# Mutating a minibinder against a histidine phosphatase family protein

The target is a histidine phosphatase family protein from Pseudomonadota.

Target sequence: MSEKPTEEENPVTEYNLRAQSKKEPLKSEDSDAVRLIPKPLPLTIDLLRHGQVATPSLFSAPFEEPLGMEGWKQLTVATQGSEWDVIIAPPIRRCHDFARLLAQRLDCEFVVDKRFCELDFGEWIGLSQREIIARDPELLKQYYFQPRRFYAPGGESMDDFTTRVNQGWDDLLATYAEKRVLILTHSGVVRALLGKALDLLYQKTLRFEVGYARFTRFSVYPDGEVVLTGHGLPSLPESENL

Starting binder: MSRDAREDVVFALFLDAVETTGTDDSDVVYDAMLRALRRFFDDNDVDDDDYAEMLALARAIRRYYDIFQ

Backbone model:
């Protein structure tokens, strides 16, 4: 029993290997054509936390709180020299205002998606840390030490938050291929998506610093593999190949 | 000591640090918490493993202090 070795040829031998089969055309114009077919590019997803807000002393800024002058500068510097095919933002001023203008400047698709809003802190929105301590100290303890079980009064559970963020991500992956996507969003959303992509419990994602106007970059391949290729990046230098 | 007891101690020291420093500055509050936690360790014969876990809890408070803006 035997056979047909290989070499080389292989082949020969292909072989031929060759031989195998076939036949070739042995010459292998089909083989050459196959080698020249470019490999598909991944979907690139950049997450960007909004810049500093105008009044940064609150626990959770209200919906209408705009970016401050420093926040605008931070985002301008961070996005300089980068391009995207799609820009996504929640309808929250501190994300939406800059994202809309960036999409206009780049002449690219702009999508508003409320699933990328920050965790809804309900009655804690617009309060300082000291005001929350005075009102709800035991609930604040739960927030710090048992955040998975946390539920602000009138707000959103952590499970509901992560569910809607994950749905937004899954729909994005189903909608786009071989595109460069920016999501300009909030630190809690960045952490939720790190947990989704890396299969981490939420509390493990607290080990990631998510600074103002910093990028987190993923490559998503056609087989569904998601690779974190950068975190905490102050800018994304323009690439000749992407 | 239990995890609940460590959390109670660290949170009580956090509340005291906020009150005594009178500021929202997370670094100032955190430094005050660390000094108070060191005194608690010294005064109460806390073992090294419990102290290390309490330091981790204090770092968790620091990370969450400014996170959701």
């Amino acid at each position: 029993m035997s056979e047909k070795p290989t070499e080389e040829e292989n082949p020969v031998t292909e072989y031929n290997l060759r031989a195998q089969s076939k036949k070739e055309p042995l010459k292998s114009e089909d083989s050459d054509a196959v080698r020249l077919i470019p490999k598909p590019l991944p979907l690139t997803i950049d997450l960007l936390r909004h810049g500093q807000v105008a009044t940064p002393s609150l626990f959770s800024a209200p919906f209408e709180e705009p970016l401050g002058m420093e926040g605008w500068k931070q985002l301008t510097v961070a996005t300089q020299g980068s391009e995207w095919d799609v820009i996504i933002a929640p309808p929250i001023r501190r994300c939406h205002d800059f994202a809309r203008l960036l999409a206009q400047r780049l002449d690219c698709e702009f999508v508003v998606d409320k699933r990328f809003c920050e965790l809804d802190f309900g009655e804690w929105i617009g309060l300082s840390q000291r005001e929350i301590i005075a009102r709800d100290p035991e609930l604040l303890k739960q927030y710090y030490f048992q955040p998975r079980r946390f539920y602000a009064p009138g707000g959103e559970s952590m499970d509901d938050f992560t569910t809607r963020v994950n749905q937004g991500w899954d729909d994005l992956l189903a909608t786009y291929a071989e595109k460069r996507v920016l999501i300009l969003t909030h630190s809690g959303v960045v952490r939720a998506l790190l947990g989704k992509a890396l299969d981490l419990l939420y509390q493990k994602t607290l080990r990631f610093e998510v600074g103002y106007a910093r990028f987190t970059r993923f490559s998503v391949y056609p087989d569904g593999e998601v690779v974190l290729t950068g975190h905490g990046l102050p800018s994304l230098p323009e690439s000749e190949n992407l | 000591m239990s995890r609940d007891a460590r959390e109670d101690v660290v949170f009580a020291l956090f509340l005291d640090a906020v009150e005594t420093t009178g500021t929202d500055d997370s670094d100032v509050v955190y430094d005050a918490m660390l000094r108070a936690l060191r005194r608690f360790f010294d005064d109460n014969d806390v073992d090294d493993d419990d102290y290390a876990e309490m330091l981790a809890l204090a770092r968790a408070i620091r990370r969450y202090y400014d996170i959701f803006q």

All structures and changes in binding described here are predicted, not measured.

## Helices 1 and 3 against the target's Tyr144 and Phe145

Predicted affinity after I61M+F68L is about unchanged. In the binder's third helix, Met61 covers the target's Tyr144 and Phe145 as isoleucine does. Near the binder's C-terminus, Phe68 lies against the target's Glu118, Phe121, Tyr143 and Gly188, whereas leucine keeps only Phe121, a loss with no evident cost. The starting design remains the current lead.

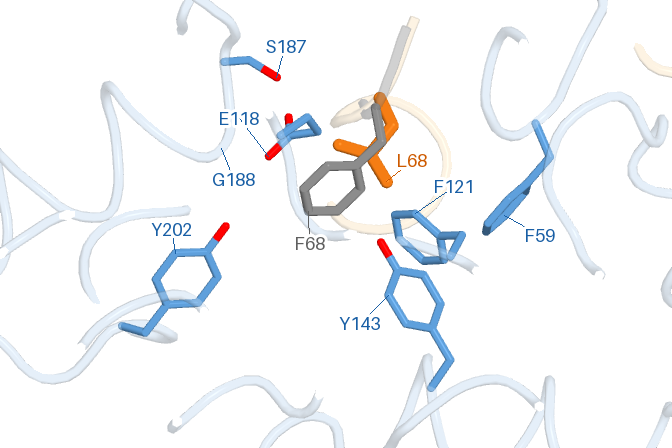
F68L near the target's Glu118, Phe121 and Tyr143, with the old side chain gray, the new one orange and target residues blue. Dashes in these pictures mark polar contacts in a single prediction; the text counts only contacts that most of the models share.

According to the prediction, V10M+I61A makes the binder worse at holding the target. Met10, in helix 1, still meets the target's Phe145, but Ala61 loses that ring and keeps only Tyr144. Alanine is probably too short to span both, though either mutation could contribute.

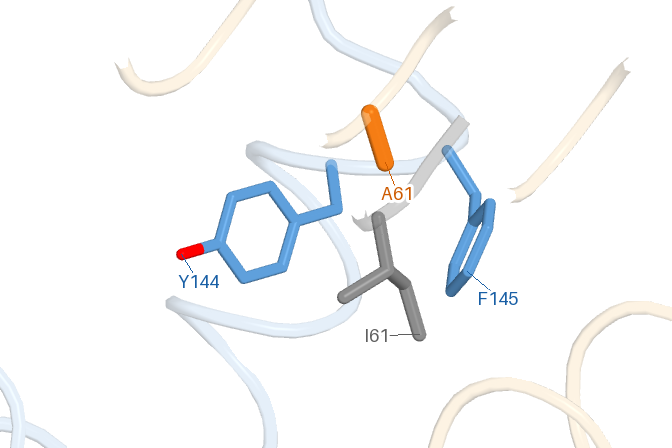
I61A beside the target's Tyr144 and Phe145.

The binder bearing D8W+F14M is expected to stick less well than the current lead. In helix 1, Trp8 trades a salt bridge with the target's Lys141 for packing on Glu138 and Lys141, while the binder's Asp4 and Glu7 take up the charge pairing. Met14 keeps the target's Tyr144 but loses Ile133. With the salt bridge replaced, thinner packing may be the larger cost.

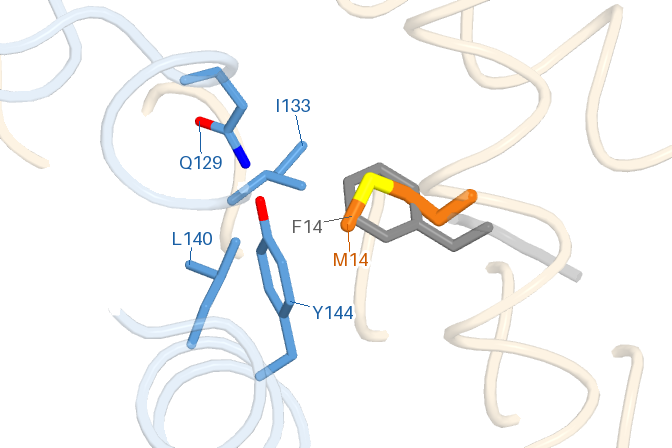
F14M among the target's Ile133, Leu140 and Tyr144.

Modelled affinity after E7A+F14P is greatly reduced, and the binder can no longer be placed reliably. In the current lead, its Glu7 rests on the target's Phe145 and its Phe14 on Ile133 and Tyr144. Proline lacks the amide hydrogen a helix needs, so I suspect it distorts helix 1.

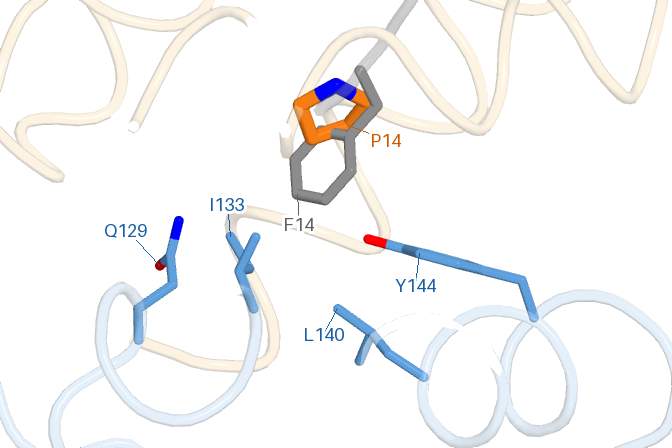
F14P with the target's Gln129, Ile133 and Tyr144.

## The end of helix 3 and the flanks of the interface

L15D+I67E is predicted to leave the binder no better or worse at holding the target. Glu67, at the end of helix 3, adds a salt bridge with the target's Arg191 and hydrogen bonds to Ser187 and Arg49. In helix 1, Asp15 only grazes the target's Ile133, on which leucine packs. Gain and loss may cancel, and neither mutation is kept.

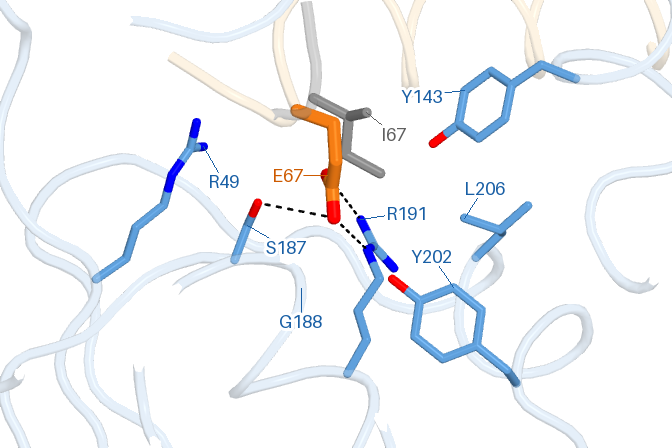
I67E near the target's Arg49, Ser187 and Arg191.

The R63A+Y64F variant is expected to stick about as well as the current lead. Ala63 still reaches the target's Leu206. Phe64 keeps tyrosine's contacts with the target's Tyr143, Tyr144, Pro147 and Leu206 and adds Tyr202, suggesting that the ring matters more than the hydroxyl. The starting design stays.

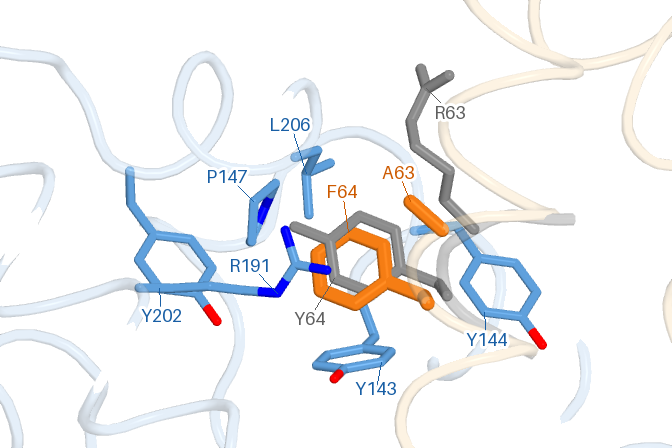
Y64F and R63A near the target's Tyr143, Tyr144, Pro147 and Leu206.

Computed affinity after V18I+L57R is essentially unchanged, so this pair is also set aside. Ile18 repeats valine's contacts with the target's Arg130 and Ile133, and the binder's Asp24 gains a salt bridge to Arg130. Arg57 lies on the target's Phe145 as leucine does, plausibly using its aliphatic stem.

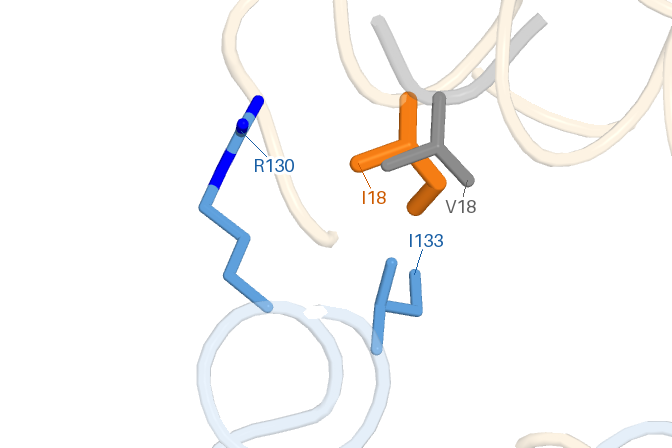
V18I beside the target's Arg130 and Ile133.

## Around the target's Gln129 and Tyr144

The prediction is that V29I+A60Q makes the binder better at holding the target. In helix 3, Ala60 scarcely reaches the target's Tyr144, but the longer glutamine hydrogen-bonds to its backbone. The backbone of the binder's Tyr65 also gains a bond to the target's Gln129. Residue 29, in helix 2, makes no lasting target contact either way, so Gln60 is the likelier cause, though an internal packing effect is possible. This variant becomes the current lead.

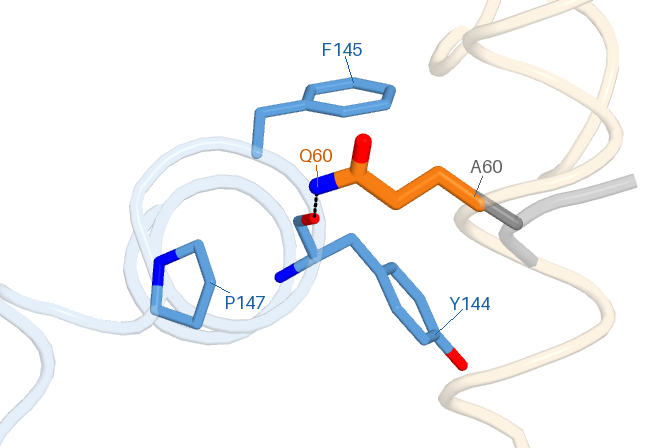
A60Q near the target's Tyr144, Phe145 and Pro147.

The binder bearing F11Y+F14R is modelled as sticking less well than the current lead. Tyr11 preserves phenylalanine's packing and adds a hydrogen bond to the backbone of the target's Pro137. Arg14 bonds to the target's Gln129 but abandons Ile133 and Tyr144, and the binder's Tyr64 and Tyr65 lose backbone hydrogen bonds to the target. The new polar contacts apparently do not repay these losses.

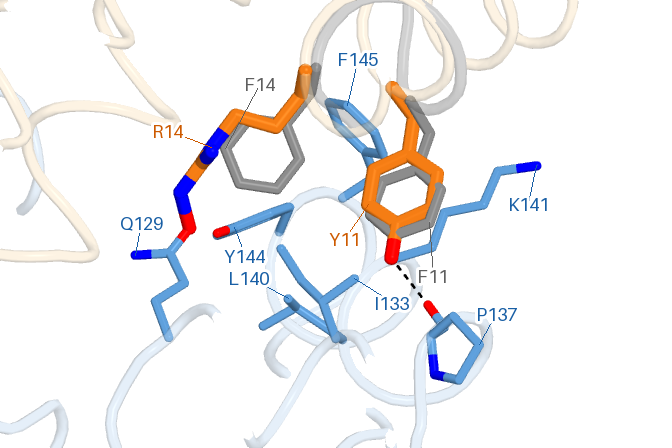
F11Y and F14R among the target's Gln129, Ile133, Pro137 and Tyr144.

Predicted affinity after Y65M+I67A is improved. Met65 gives up tyrosine's contacts with the target's Gln129 and packs on Tyr144. Ala67 no longer packs on the target's Arg191, but its backbone now bonds to that residue as well as Ser187. The binder's Phe14 also gains the target's Gln129 and Leu140, and Phe68 gains Met158. Less bulk may let the helices settle closer. Both mutations join the current lead.

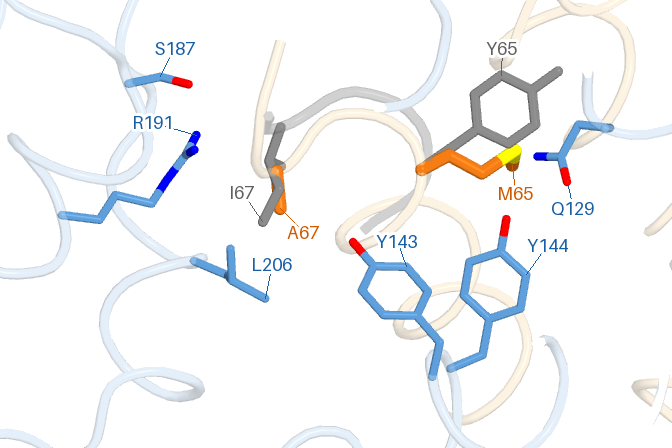
I67A and Y65M near the target's Gln129, Tyr144, Ser187 and Arg191.

By the prediction, L15K+I61W makes the binder far worse at holding the target. Lys15 still packs on the target's Ile133, and Trp61 on Tyr144 and Phe145, so the contacts do not explain the drop. Since an aspartate at 15 is tolerated in an earlier pair, I suspect crowding by tryptophan, although lysine's positive charge could also matter.

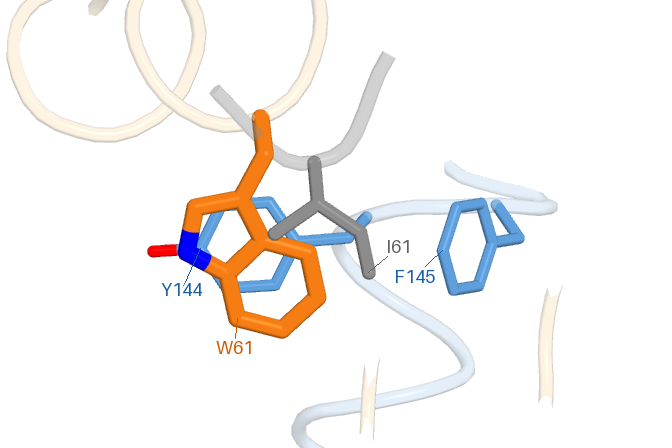
I61W against the target's Tyr144 and Phe145.

The F14L+E19L variant is expected to stick about as well as the current lead and is not kept. Leu14 retains the target's Tyr144 while losing Gln129 and Leu140. Leu19 replaces a salt bridge to the target's Arg130 with packing, which the binder's Val18 joins. Neither the ring nor the salt bridge seems indispensable.

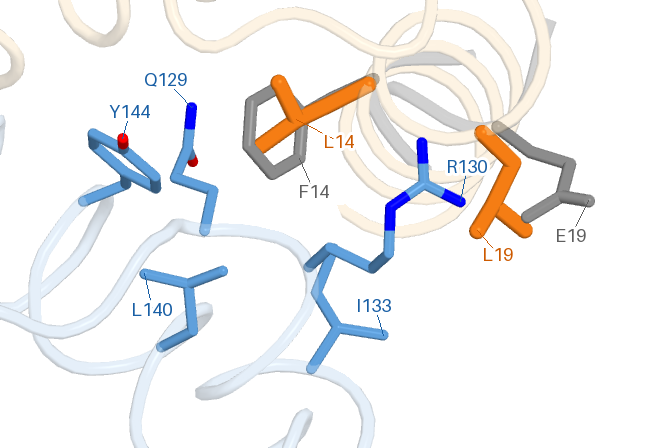
F14L and E19L near the target's Gln129, Arg130, Leu140 and Tyr144.

Modelled affinity after F14H+D66N is improved. His14 gives up the target's Gln129 and Leu140 but both packs on Tyr144 and hydrogen-bonds to it, as a small polar ring can. The binder's Met65 picks up Gln129, while Val10 loses the target's Phe145. Asn66 removes a charge and only brushes the target's Ser187 and Arg191. Histidine is the more obvious explanation, though untested alone. This variant becomes the current lead.

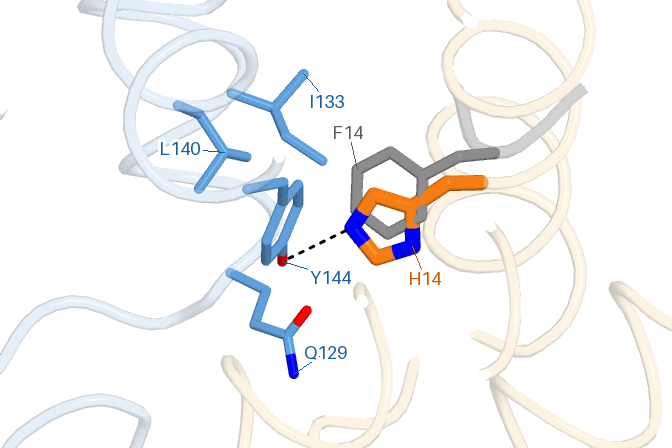
F14H among the target's Gln129, Leu140 and Tyr144.

## Position 15 and the binder's C-terminus

L15V+Q69N is predicted to make little difference to the binder's hold. Val15 still packs on the target's Ile133. Asn69 keeps its backbone bonds to the target's Arg49, Glu118 and Ser187, while its shorter side chain bonds to Arg49 and Ser187 instead of the Leu58 backbone. One polar arrangement seems to replace another, and the current lead stays.

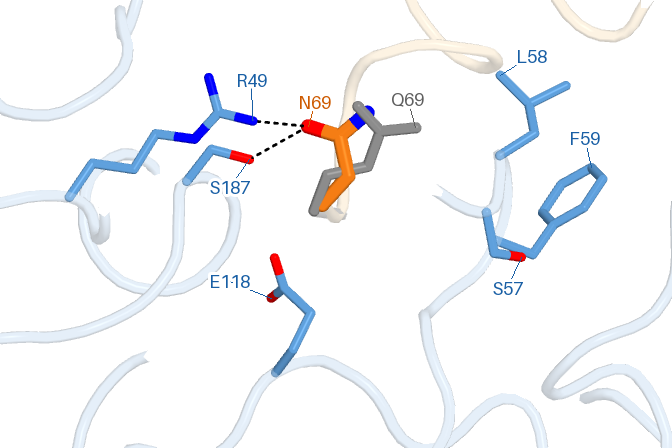
Q69N near the target's Arg49, Leu58, Glu118 and Ser187.

The binder bearing L15V+Q69S is expected to stick about as well as the current lead, which again stays. Val15 behaves as before. Ser69 also loses the target's Leu58, bonds to Arg49 and preserves the backbone network, suggesting that the main chain does most of the anchoring here.

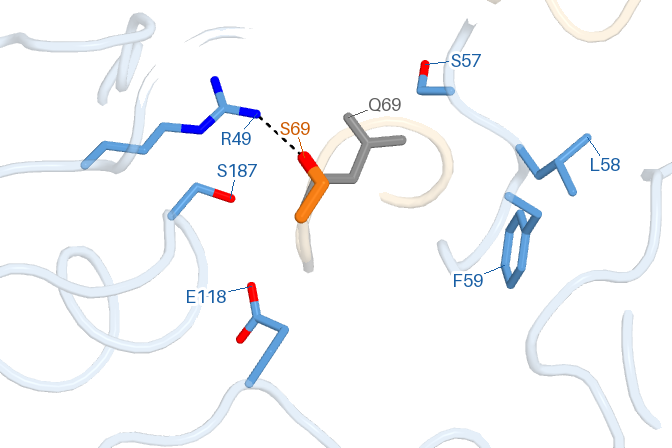
Q69S near the target's Arg49, Leu58, Glu118 and Ser187.

## What the target wants

The best design carries F14H+V29I+A60Q+Y65M+D66N+I67A. It has a confidently modelled interface and is predicted to bind far better than the starting design.

Final binder: MSRDAREDVVFALHLDAVETTGTDDSDVIYDAMLRALRRFFDDNDVDDDDYAEMLALARQIRRYMNAFQ

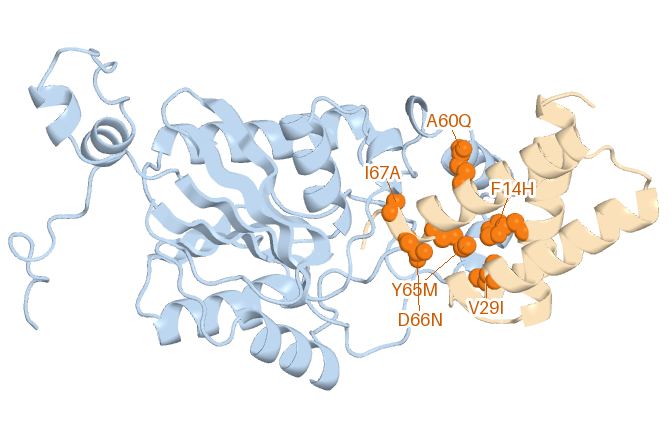
The whole final complex, with the target pale blue, the binder pale orange and side chains that differ from the start as orange spheres.

The predictions favor surrounding the target's Tyr144 and Phe145 with aromatic rings at binder positions 11 and 64, medium-sized hydrophobic side chains at 61 and 65, and hydrogen-bonding partners such as His14 and Gln60. Modest hydrophobic residues at 15 and 18 suit the target's Ile133, while the binder's Asp8 and Glu19 pair with Lys141 and Arg130, though the latter pairing seems optional.

At the binder's C-terminus, the models favor a small residue at 67 and free access for the backbone to the target's Arg49, Glu118, Ser187 and Arg191. The binder's Phe68 packs widely around the target's Phe121 and Tyr143, although leucine is tolerated in one variant, and glutamine, asparagine or serine can serve at 69.

Because the mutations come in pairs, the warnings are inferences. The predictions argue most strongly against proline in helix 1 and tryptophan at 61, and less strongly against alanine at 61 and methionine or arginine at 14.